# Substitutions in a minibinder against a DUF5519 family protein

The target is a DUF5519 family protein from Actinomycetota.

Target sequence: MNDEPLAQIEREVLGWDGVFKKRDEDGPGGIGVTGYRYGDPETGGPQIGHVHDDGHADFRFPREVRDELIRSGRAIPHPAFPNSRTTASYRIRSAEDVPGALELFRMNYERRKERNGPTAKVG

Starting binder: QNFEVINSLSEKDKREVLKIIQYLLDHHVADEDDDEETYLDEINSEEVAKFLSKQIRKRLPDLSDEEVEEIVREAIYIMKEIVKELNQ

Here is the predicted structure of the unmutated complex.
């Protein structure tokens, strides 16, 4: 698989305010994986998603969001955890897949910001 | 729980087990969006145990079947305790 789509996703996602990455060269199956997190690199933060070097992206969503994404064909069940109610995956094979992957990352990014942002605290 | 098998591993091998645990926690541990019951159910699943067993056998191939099974139990216990700490 050409890694240009993965590089494009990384450039876009790292450009979002508050996002940093954590790299593991020896992830599951011996395949490198890059996780993208929202927060402070020094103290950490929740993962908004991760991308394996073979083009699998994995995400965690609230149950209802996850179910709708799978029902609509925007994501698929995680291959290793098909019965999980919170995980979903997305296959990146070419540049055509980049917008769909970015949409999933954006959903989690906005969810992290809104749940811990000024609006949530004012309530 | 005294984590006998994990504690007997070399520092390098302990680090390998902790990487697997962290990977699963990043994937299954919620922020405030999900409840503790949902995470504990997923951590206790056969899918998670199978994933742990497969990864441990691959990274630490010299372990006996019994040692792998015990590390899986120890790892699941560790993950459950972390989830409980996050939800206190």
């Amino acid at each position: 698989m050409n890694d240009e789509p993965l590089a494009q996703i990384e450039r876009e996602v790292l450009g979002w305010d508050g996002v940093f990455k954590k790299r593991d060269e020896d992830g599951p199956g011996g395949i490198g994986v890059t996780g993208y997190r929202y927060g402070d690199p020094e103290t950490g933060g929740p993962q908004i998603g991760h991308v394996h070097d073979d083009g699998h992206a994995d995400f965690r969503f609230p149950r209802e969001v996850r179910d709708e994404l799978i029902r609509s064909g925007r994501a698929i069940p995680h291959p290793a955890f098909p019965n999980s109610r919170t995980t979903a995956s997305y296959r990146i094979r070419s540049a055509e897949d980049v917008p769909g992957a970015l949409e999933l990352f954006r959903m989690n990014y906005e969810r992290r910001k809104e749940r811990n942002g000024p609006t949530a605290k004012v309530g | 729980q005294n984590f006998e098998v994990i504690n007997s591993l070399s520092e390098k091998d302990k680090r390998e087990v902790l990487k697997i645990i962290q990977y699963l926690l990043d994937h299954h541990v919620a922020d405030e969006d999900d409840d503790e019951e949902t995470y504990l159910d997923e951590i206790n699943s056969e899918e998670v145990a199978k994933f742990l067993s497969k990864q441990i056998r691959k990274r630490l191939p010299d372990l006996s079947d019994e040692e792998v099974e015990e590390i899986v139990r120890e790892a699941i216990y560790i993950m459950k305790e972390i989830v409980k700490e996050l939800n206190q």

All structures and binding effects here are computed predictions, and none is an experimental finding.

Trial 1. The binder is altered by D33E/E42R. Its predicted grip on the target is loosened, so the starting design remains the incumbent. In the binder's loop, E33 keeps the salt bridge to target R111 and adds one to R115. In helix 3, however, R42 gives up the glutamate's hydrogen bonds to the target's S84–T86 loop and brings positive charge close to target R60. That repulsion may outweigh the added salt bridge.

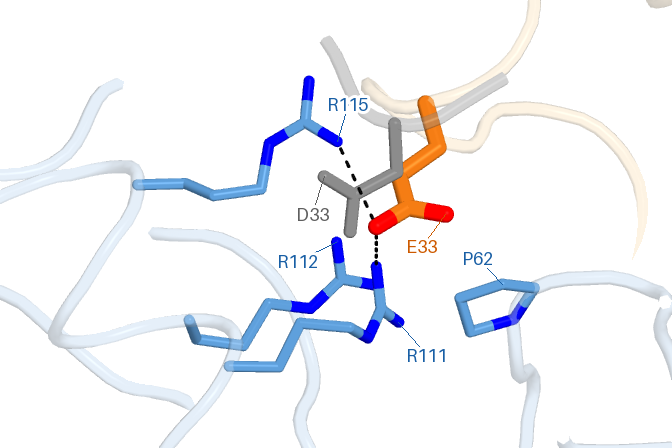
D33E beside target R111, R112 and R115, with the old side chain gray, the new one orange and target residues blue. The close-ups each come from a single predicted structure, whose polar contacts are dashed; the text goes by what most predictions agree on, which may be fewer bonds.

Trial 2. After V48L, the predicted affinity is higher, and this variant becomes the incumbent. The valine in helix 4 rests against target F81, whereas the leucine only grazes it. The binder shifts position, forming salt bridges from its K19 to target D26 and from its D33 to target R112. Any benefit probably comes from this reseating, since local packing does not explain it.

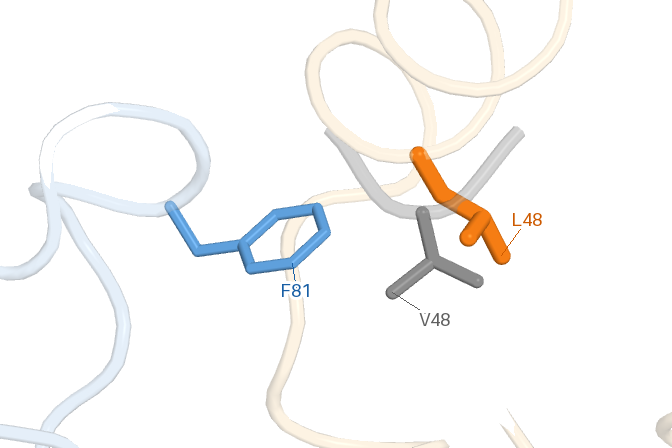
V48L beside target F81.

Trial 3. Here L24R/E42L is examined. Predicted binding is greatly diminished, and the pair is dropped. In the incumbent, L24 of helix 2 lies against target F81, while E42 hydrogen-bonds to the target's S84–T86 loop. The variant cannot be placed reliably, so its contacts are unknown. Putting charge at a hydrophobic contact and removing a polar anchor could each be costly.

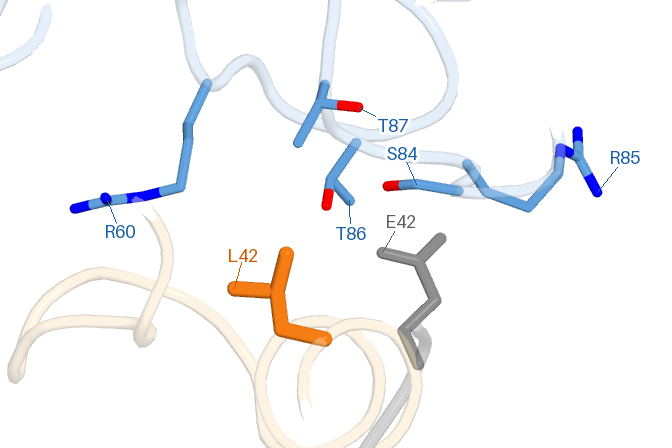
E42L near target R60 and S84–T87, with the variant laid onto the earlier design's pose.

Trial 4. Note on D35E/R59A: predicted binding goes down sharply, and the incumbent stays. Binder D35 loses its salt bridge to target R115, although glutamate keeps the charge. Alanine at 59, in helix 4, gives up a salt bridge to target D26 and hydrogen bonds to the backbone of D26 and G27. Binder E42 also loses hydrogen bonds, so the damage extends beyond the substituted sites.

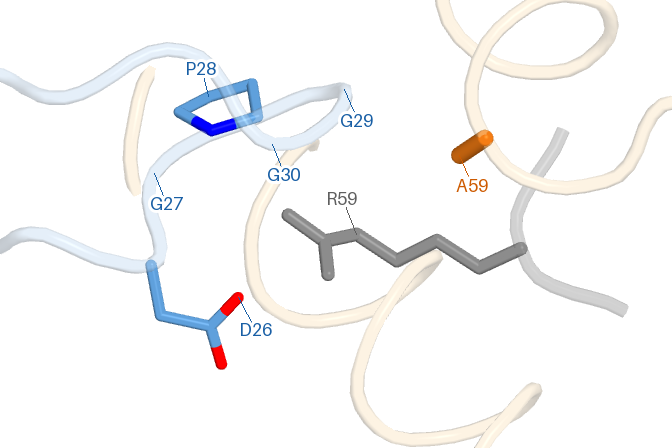
R59A beside the target's D26–G30 loop.

Trial 5. The binder is altered by H27N/E47D. Its predicted grip is tightened considerably, and both substitutions are carried forward. In helix 2, N27 still hydrogen-bonds to target Q47 and lies against H50, though the histidine's hydrogen bond to H50 is gone. In helix 4, D47 keeps the glutamate's packing on target F81–N83 and its hydrogen bonds to N83. Smaller side chains may fit these sites with less strain, but the contacts alone do not explain the gain.

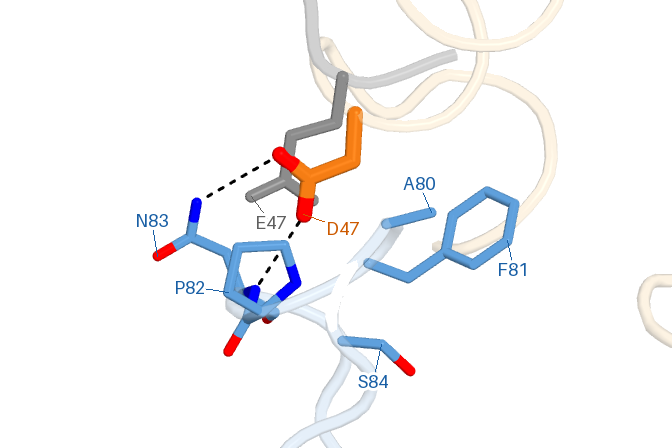
E47D beside target F81, P82 and N83.

Trial 6. After E32P/Q55E, the predicted affinity is higher, giving a new incumbent. Binder P32 lies against target P46, as the glutamate did, and may stiffen the loop. In helix 4, E55 keeps the contact with target P28 and adds a hydrogen bond to the G29 backbone. Elsewhere, binder T38 engages target R63 and T86. Either substitution could be responsible.

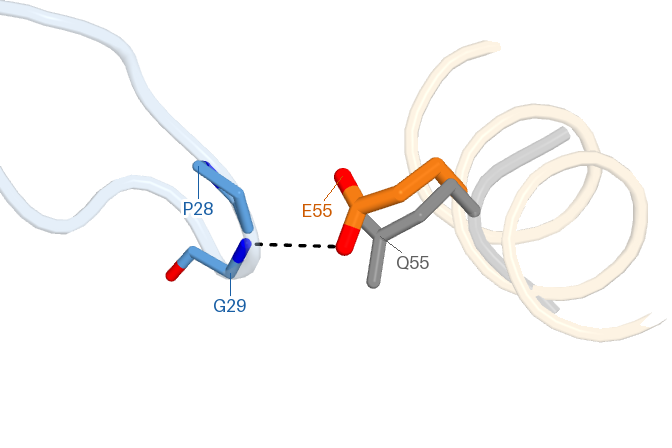
Q55E beside target P28 and G29.

Trial 7. Here P32A is examined. Predicted binding is diminished, so the proline stays. Alanine scarcely reaches target P46, and binder T38 loses its packing on target T86. This single substitution shows that proline is favored over alanine here, plausibly because its ring both supplies contact surface and restrains the backbone.

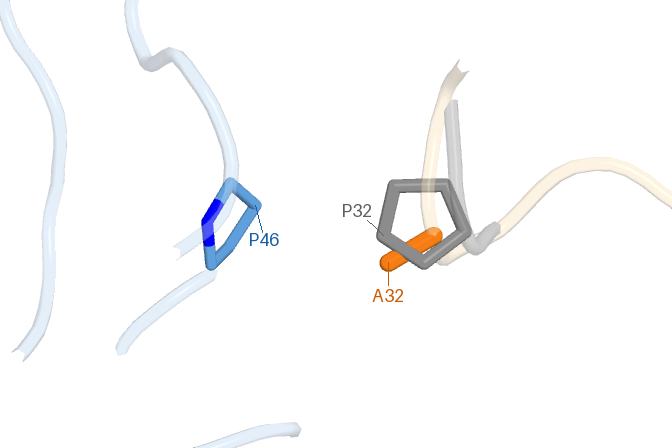
P32A beside target P46.

Trial 8. Note on D31E/E42Y: predicted binding goes down, and neither is kept. In the binder's loop, E31 retains the salt bridge to target R112 and also touches R60. Y42 lies against target F81 and S84 but lacks the glutamate's hydrogen bonds to S84 and T86. Aromatic packing seems a poor exchange for those bonds, although position 42 is not tested alone.

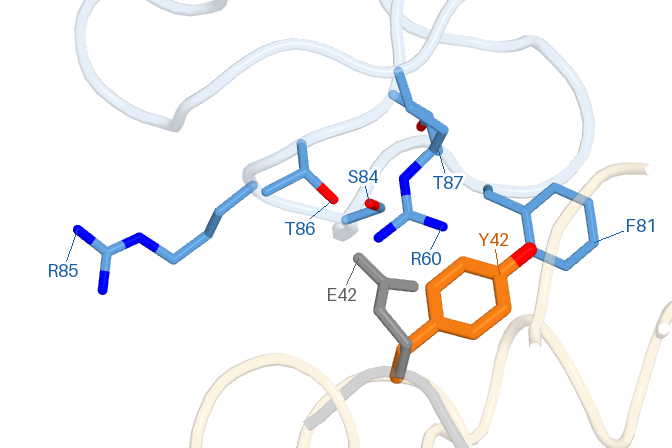
E42Y near target F81, S84 and T86.

Trial 9. The binder is altered by D47A. Its predicted grip is loosened greatly, so the aspartate stays. Alanine still touches target F81 but loses P82 and N83, including the hydrogen bonds to the side chain and backbone of N83. A methyl group cannot accept hydrogen bonds, which suggests that the carboxylate is an important anchor on this target loop.

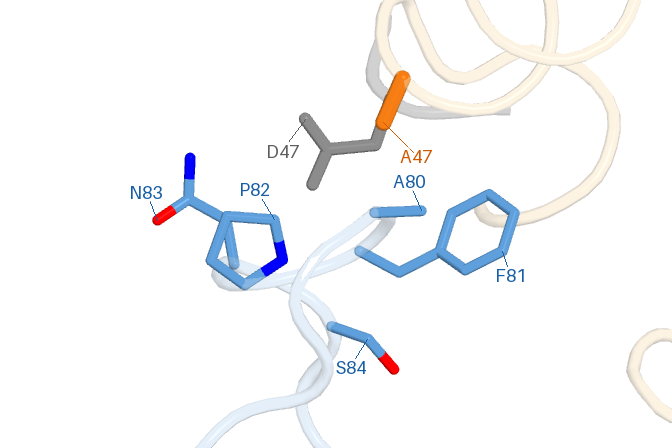
D47A beside target F81, P82 and N83.

Trial 10. After D26K/K58S, the predicted affinity is much lower, and the incumbent stands. Binder D26, in helix 2, forms salt bridges with target K22 and R37, and its backbone hydrogen-bonds to R37 and Q47. Lysine keeps only faint contact with R37 and Q47, as might be expected of a positive charge facing a basic patch. In helix 4, S58 also loses the original lysine's contact with target G29.

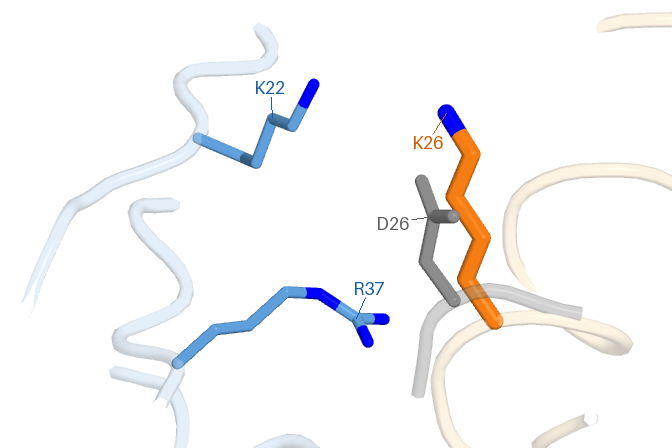
D26K beside target K22 and R37.

Trial 11. Here N27Q/D35S is examined. Predicted binding is strongly diminished, and the pair is discarded. Binder Q27 still lies against target H50 and gains a backbone hydrogen bond to R60, but loses the asparagine's hydrogen bonds to Q47 and H50. The extra methylene may misplace the amide. Binder S35 drops the aspartate's salt bridge, now made with target R63, and neighboring D33 and D34 lose salt bridges too.

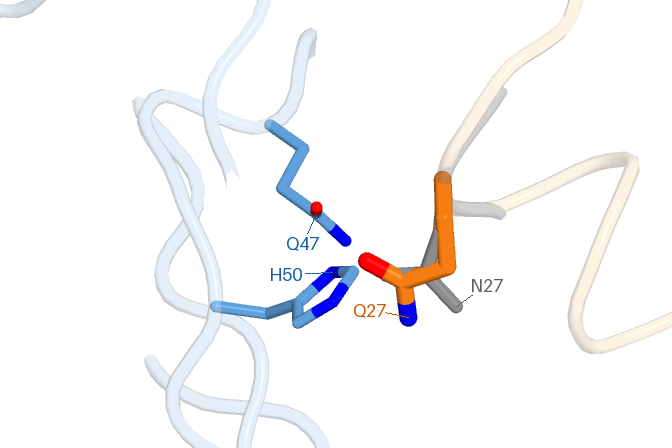
N27Q beside target Q47 and H50.

Trial 12. Note on K19R/R59H: predicted binding stays about level, and the incumbent is retained. In helix 2, R19 preserves the salt bridge to target D26 and adds packing against it. Binder H59 loses the arginine's bonds to target D26 and G27. Either the two changes offset each other or the contacts from position 59 are worth little.

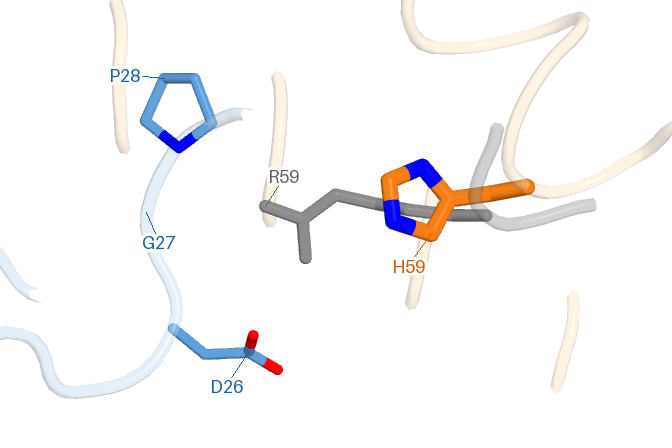
R59H beside target D26, G27 and P28.

Trial 13. The binder is altered by D34Y/E55R. Its predicted grip is loosened, so neither is adopted. In the binder's loop, Y34 trades a salt bridge to target R60 for packing and a hydrogen bond at T86, while binder D31 takes up R60. Binder R55 stays against target P28 but loses the hydrogen bond to G29. Both substitutions make the binder less negative, which may suit this arginine-rich surface poorly.

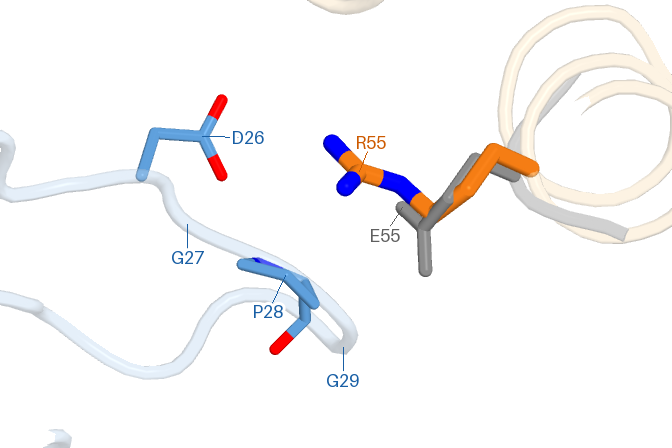
E55R beside target P28 and G29.

Trial 14. After E16R/Y23H, the predicted affinity is far lower, and the incumbent stays. Both sites lie in helix 2. R16 removes a negative charge close to target D26 but forms no lasting contact. Binder Y23 packs against target P28, V33 and H52 and hydrogen-bonds to H50 and H52, whereas histidine keeps only P28. The smaller, more polar ring probably fills this site poorly.

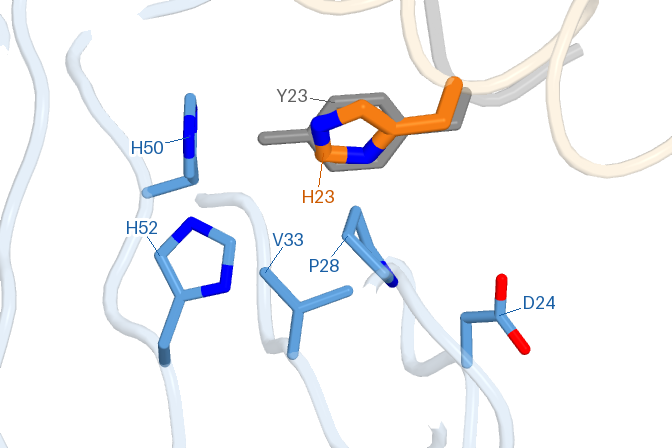
Y23H near target P28, V33, H50 and H52.

Trial 15. Here D26H/D33N is examined. Predicted binding is greatly diminished, and the pair is set aside. Binder H26 loses the salt bridges to target K22 and R37. Binder N33 loses those to target R111, R112 and R115, settling against G45 as the binder shifts. Asparagine is nearly the same size as aspartate, so the lost charge is a likely cause, though the two sites cannot be separated.

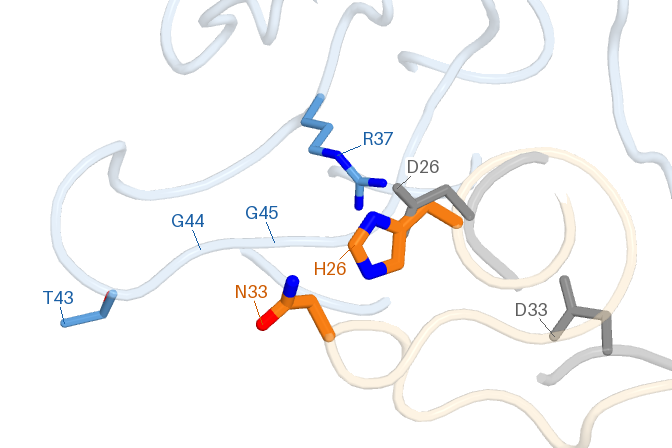
D33N and D26H near target R37 and T43–G45, with the old binder laid onto the new pose.

Trial 16. Note on R59E: predicted binding is essentially unchanged, and the incumbent remains. Binder E59 makes none of the arginine's bonds to target D26 and G27. Since even a charge reversal is tolerated, those bonds appear dispensable. In hindsight, this casts suspicion on D35E in trial 4, although that substitution is never isolated.

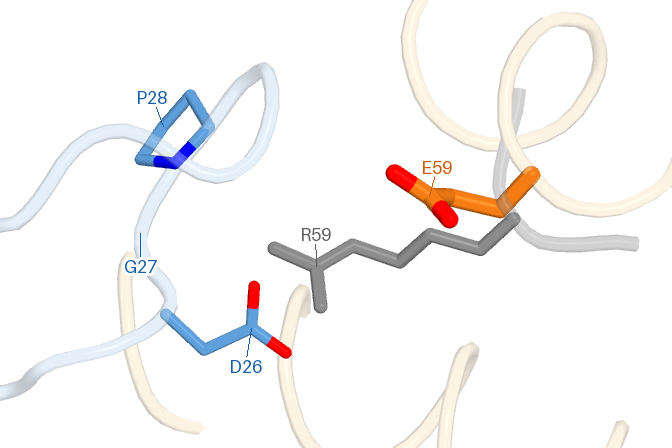
R59E beside target D26, G27 and P28.

Trial 17. The binder is altered by N44D. Its predicted grip is loosened markedly, so the asparagine stays. N44, in helix 3, has no stable contact with the target, and aspartate only brushes target N83. Yet binder D26 loses bonds to target R37 and Q47, and binder H28 loses its backbone hydrogen bond to target R60. Local contacts do not explain this, though a charge near binder E42 and D47 might disturb the binder's shape.

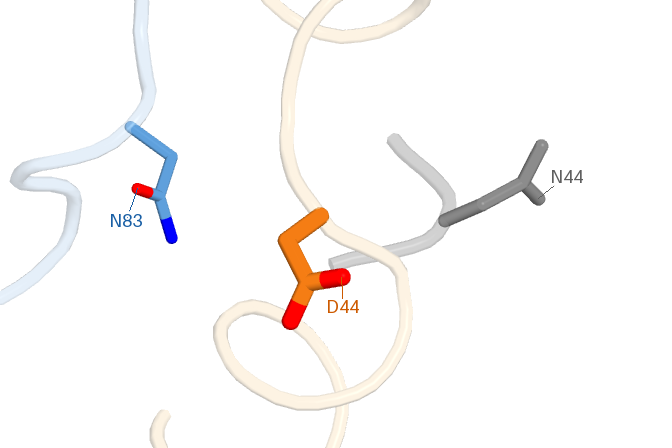
N44D near target N83, with the old binder laid onto the new pose.

Trial 18. After H28Y/T38D, the predicted affinity is lower, and neither is kept. In the binder's loop, Y28 keeps the contact with target F81, extends to T87 and hydrogen-bonds to H50 and H78, but loses the backbone bond to R60. In helix 3, D38 gives up the threonine's contacts with target R63 and T86. Binder D26 and N27 also lose bonds, so the larger ring may gain contacts at its neighbors' expense.

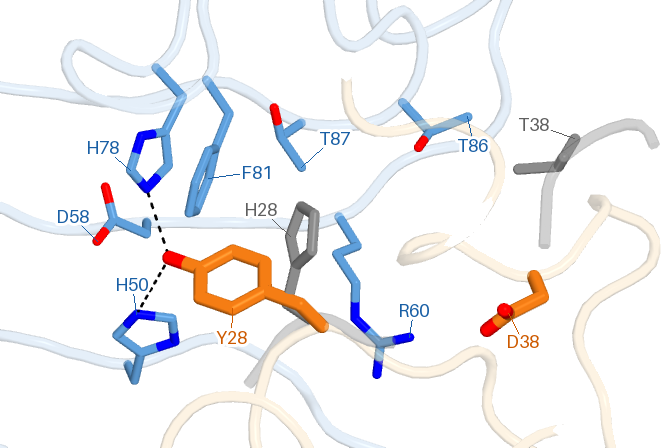
H28Y and T38D near target H50, R60, H78, F81, T86 and T87.

Trial 19. Here Y23F/E55N is examined. Predicted binding is largely unaffected, and the incumbent is kept. Binder F23 retains the packing against target P28, V33 and H52 without the tyrosine's hydrogen bonds, while N55 only skims target P28 and G29. Set beside trial 14, this suggests that the six-membered ring at 23 matters more than its hydroxyl.

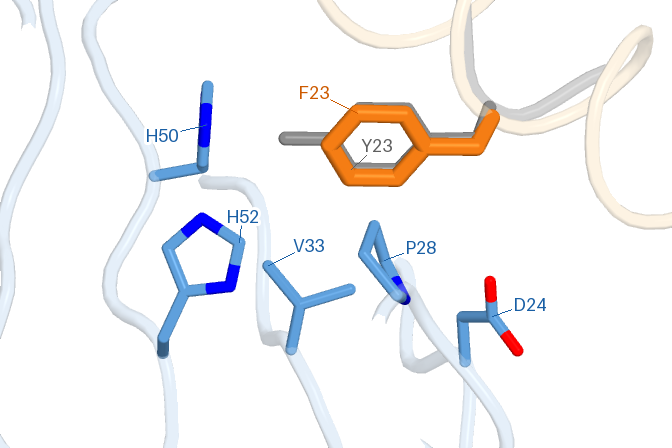
Y23F near target P28, V33, H50 and H52.

The best design overall comes from trial 6 and carries H27N/E32P/E47D/V48L/Q55E. It is predicted to bind far better than the starting design, and its modelled interface is a confident one.

Final binder: QNFEVINSLSEKDKREVLKIIQYLLDNHVADPDDDEETYLDEINSEDLAKFLSKEIRKRLPDLSDEEVEEIVREAIYIMKEIVKELNQ

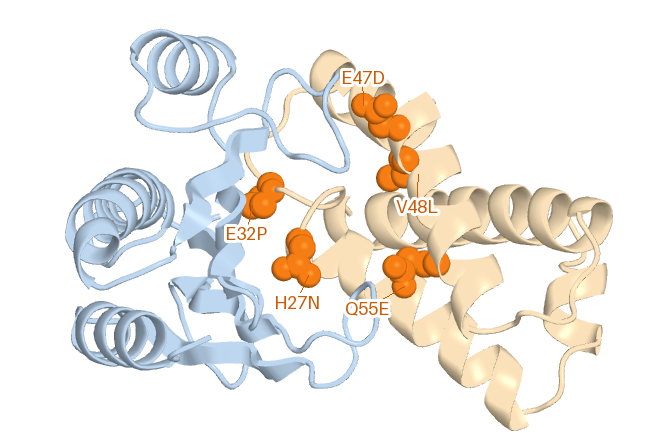
The final complex, with the target pale blue, the binder pale orange and the side chains that differ from the start as orange spheres.

For this target, the predictions favor an acidic binder with short, well-placed polar side chains. The clearest evidence, from single substitutions, supports binder D47 against target N83, proline at 32 against target P46, leucine over valine at 48 near target F81, and asparagine over aspartate at 44.

Paired substitutions give less certain support to aspartates at binder 26, facing target K22 and R37, and at 31, 33, 34 and 35, facing target R60, R63, R111, R112 and R115. They also favor asparagine at binder 27 by target Q47 and H50, glutamate at 42 by target S84 and T86, and tyrosine or phenylalanine at 23 against target P28, V33 and H52. Binder 59 appears tolerant, and 55 may accept asparagine.

The predictions argue against neutralizing or reversing the acidic anchors, lengthening the short side chains at binder 27, 31, 33 and 35, and trading established polar contacts for extra aromatic bulk.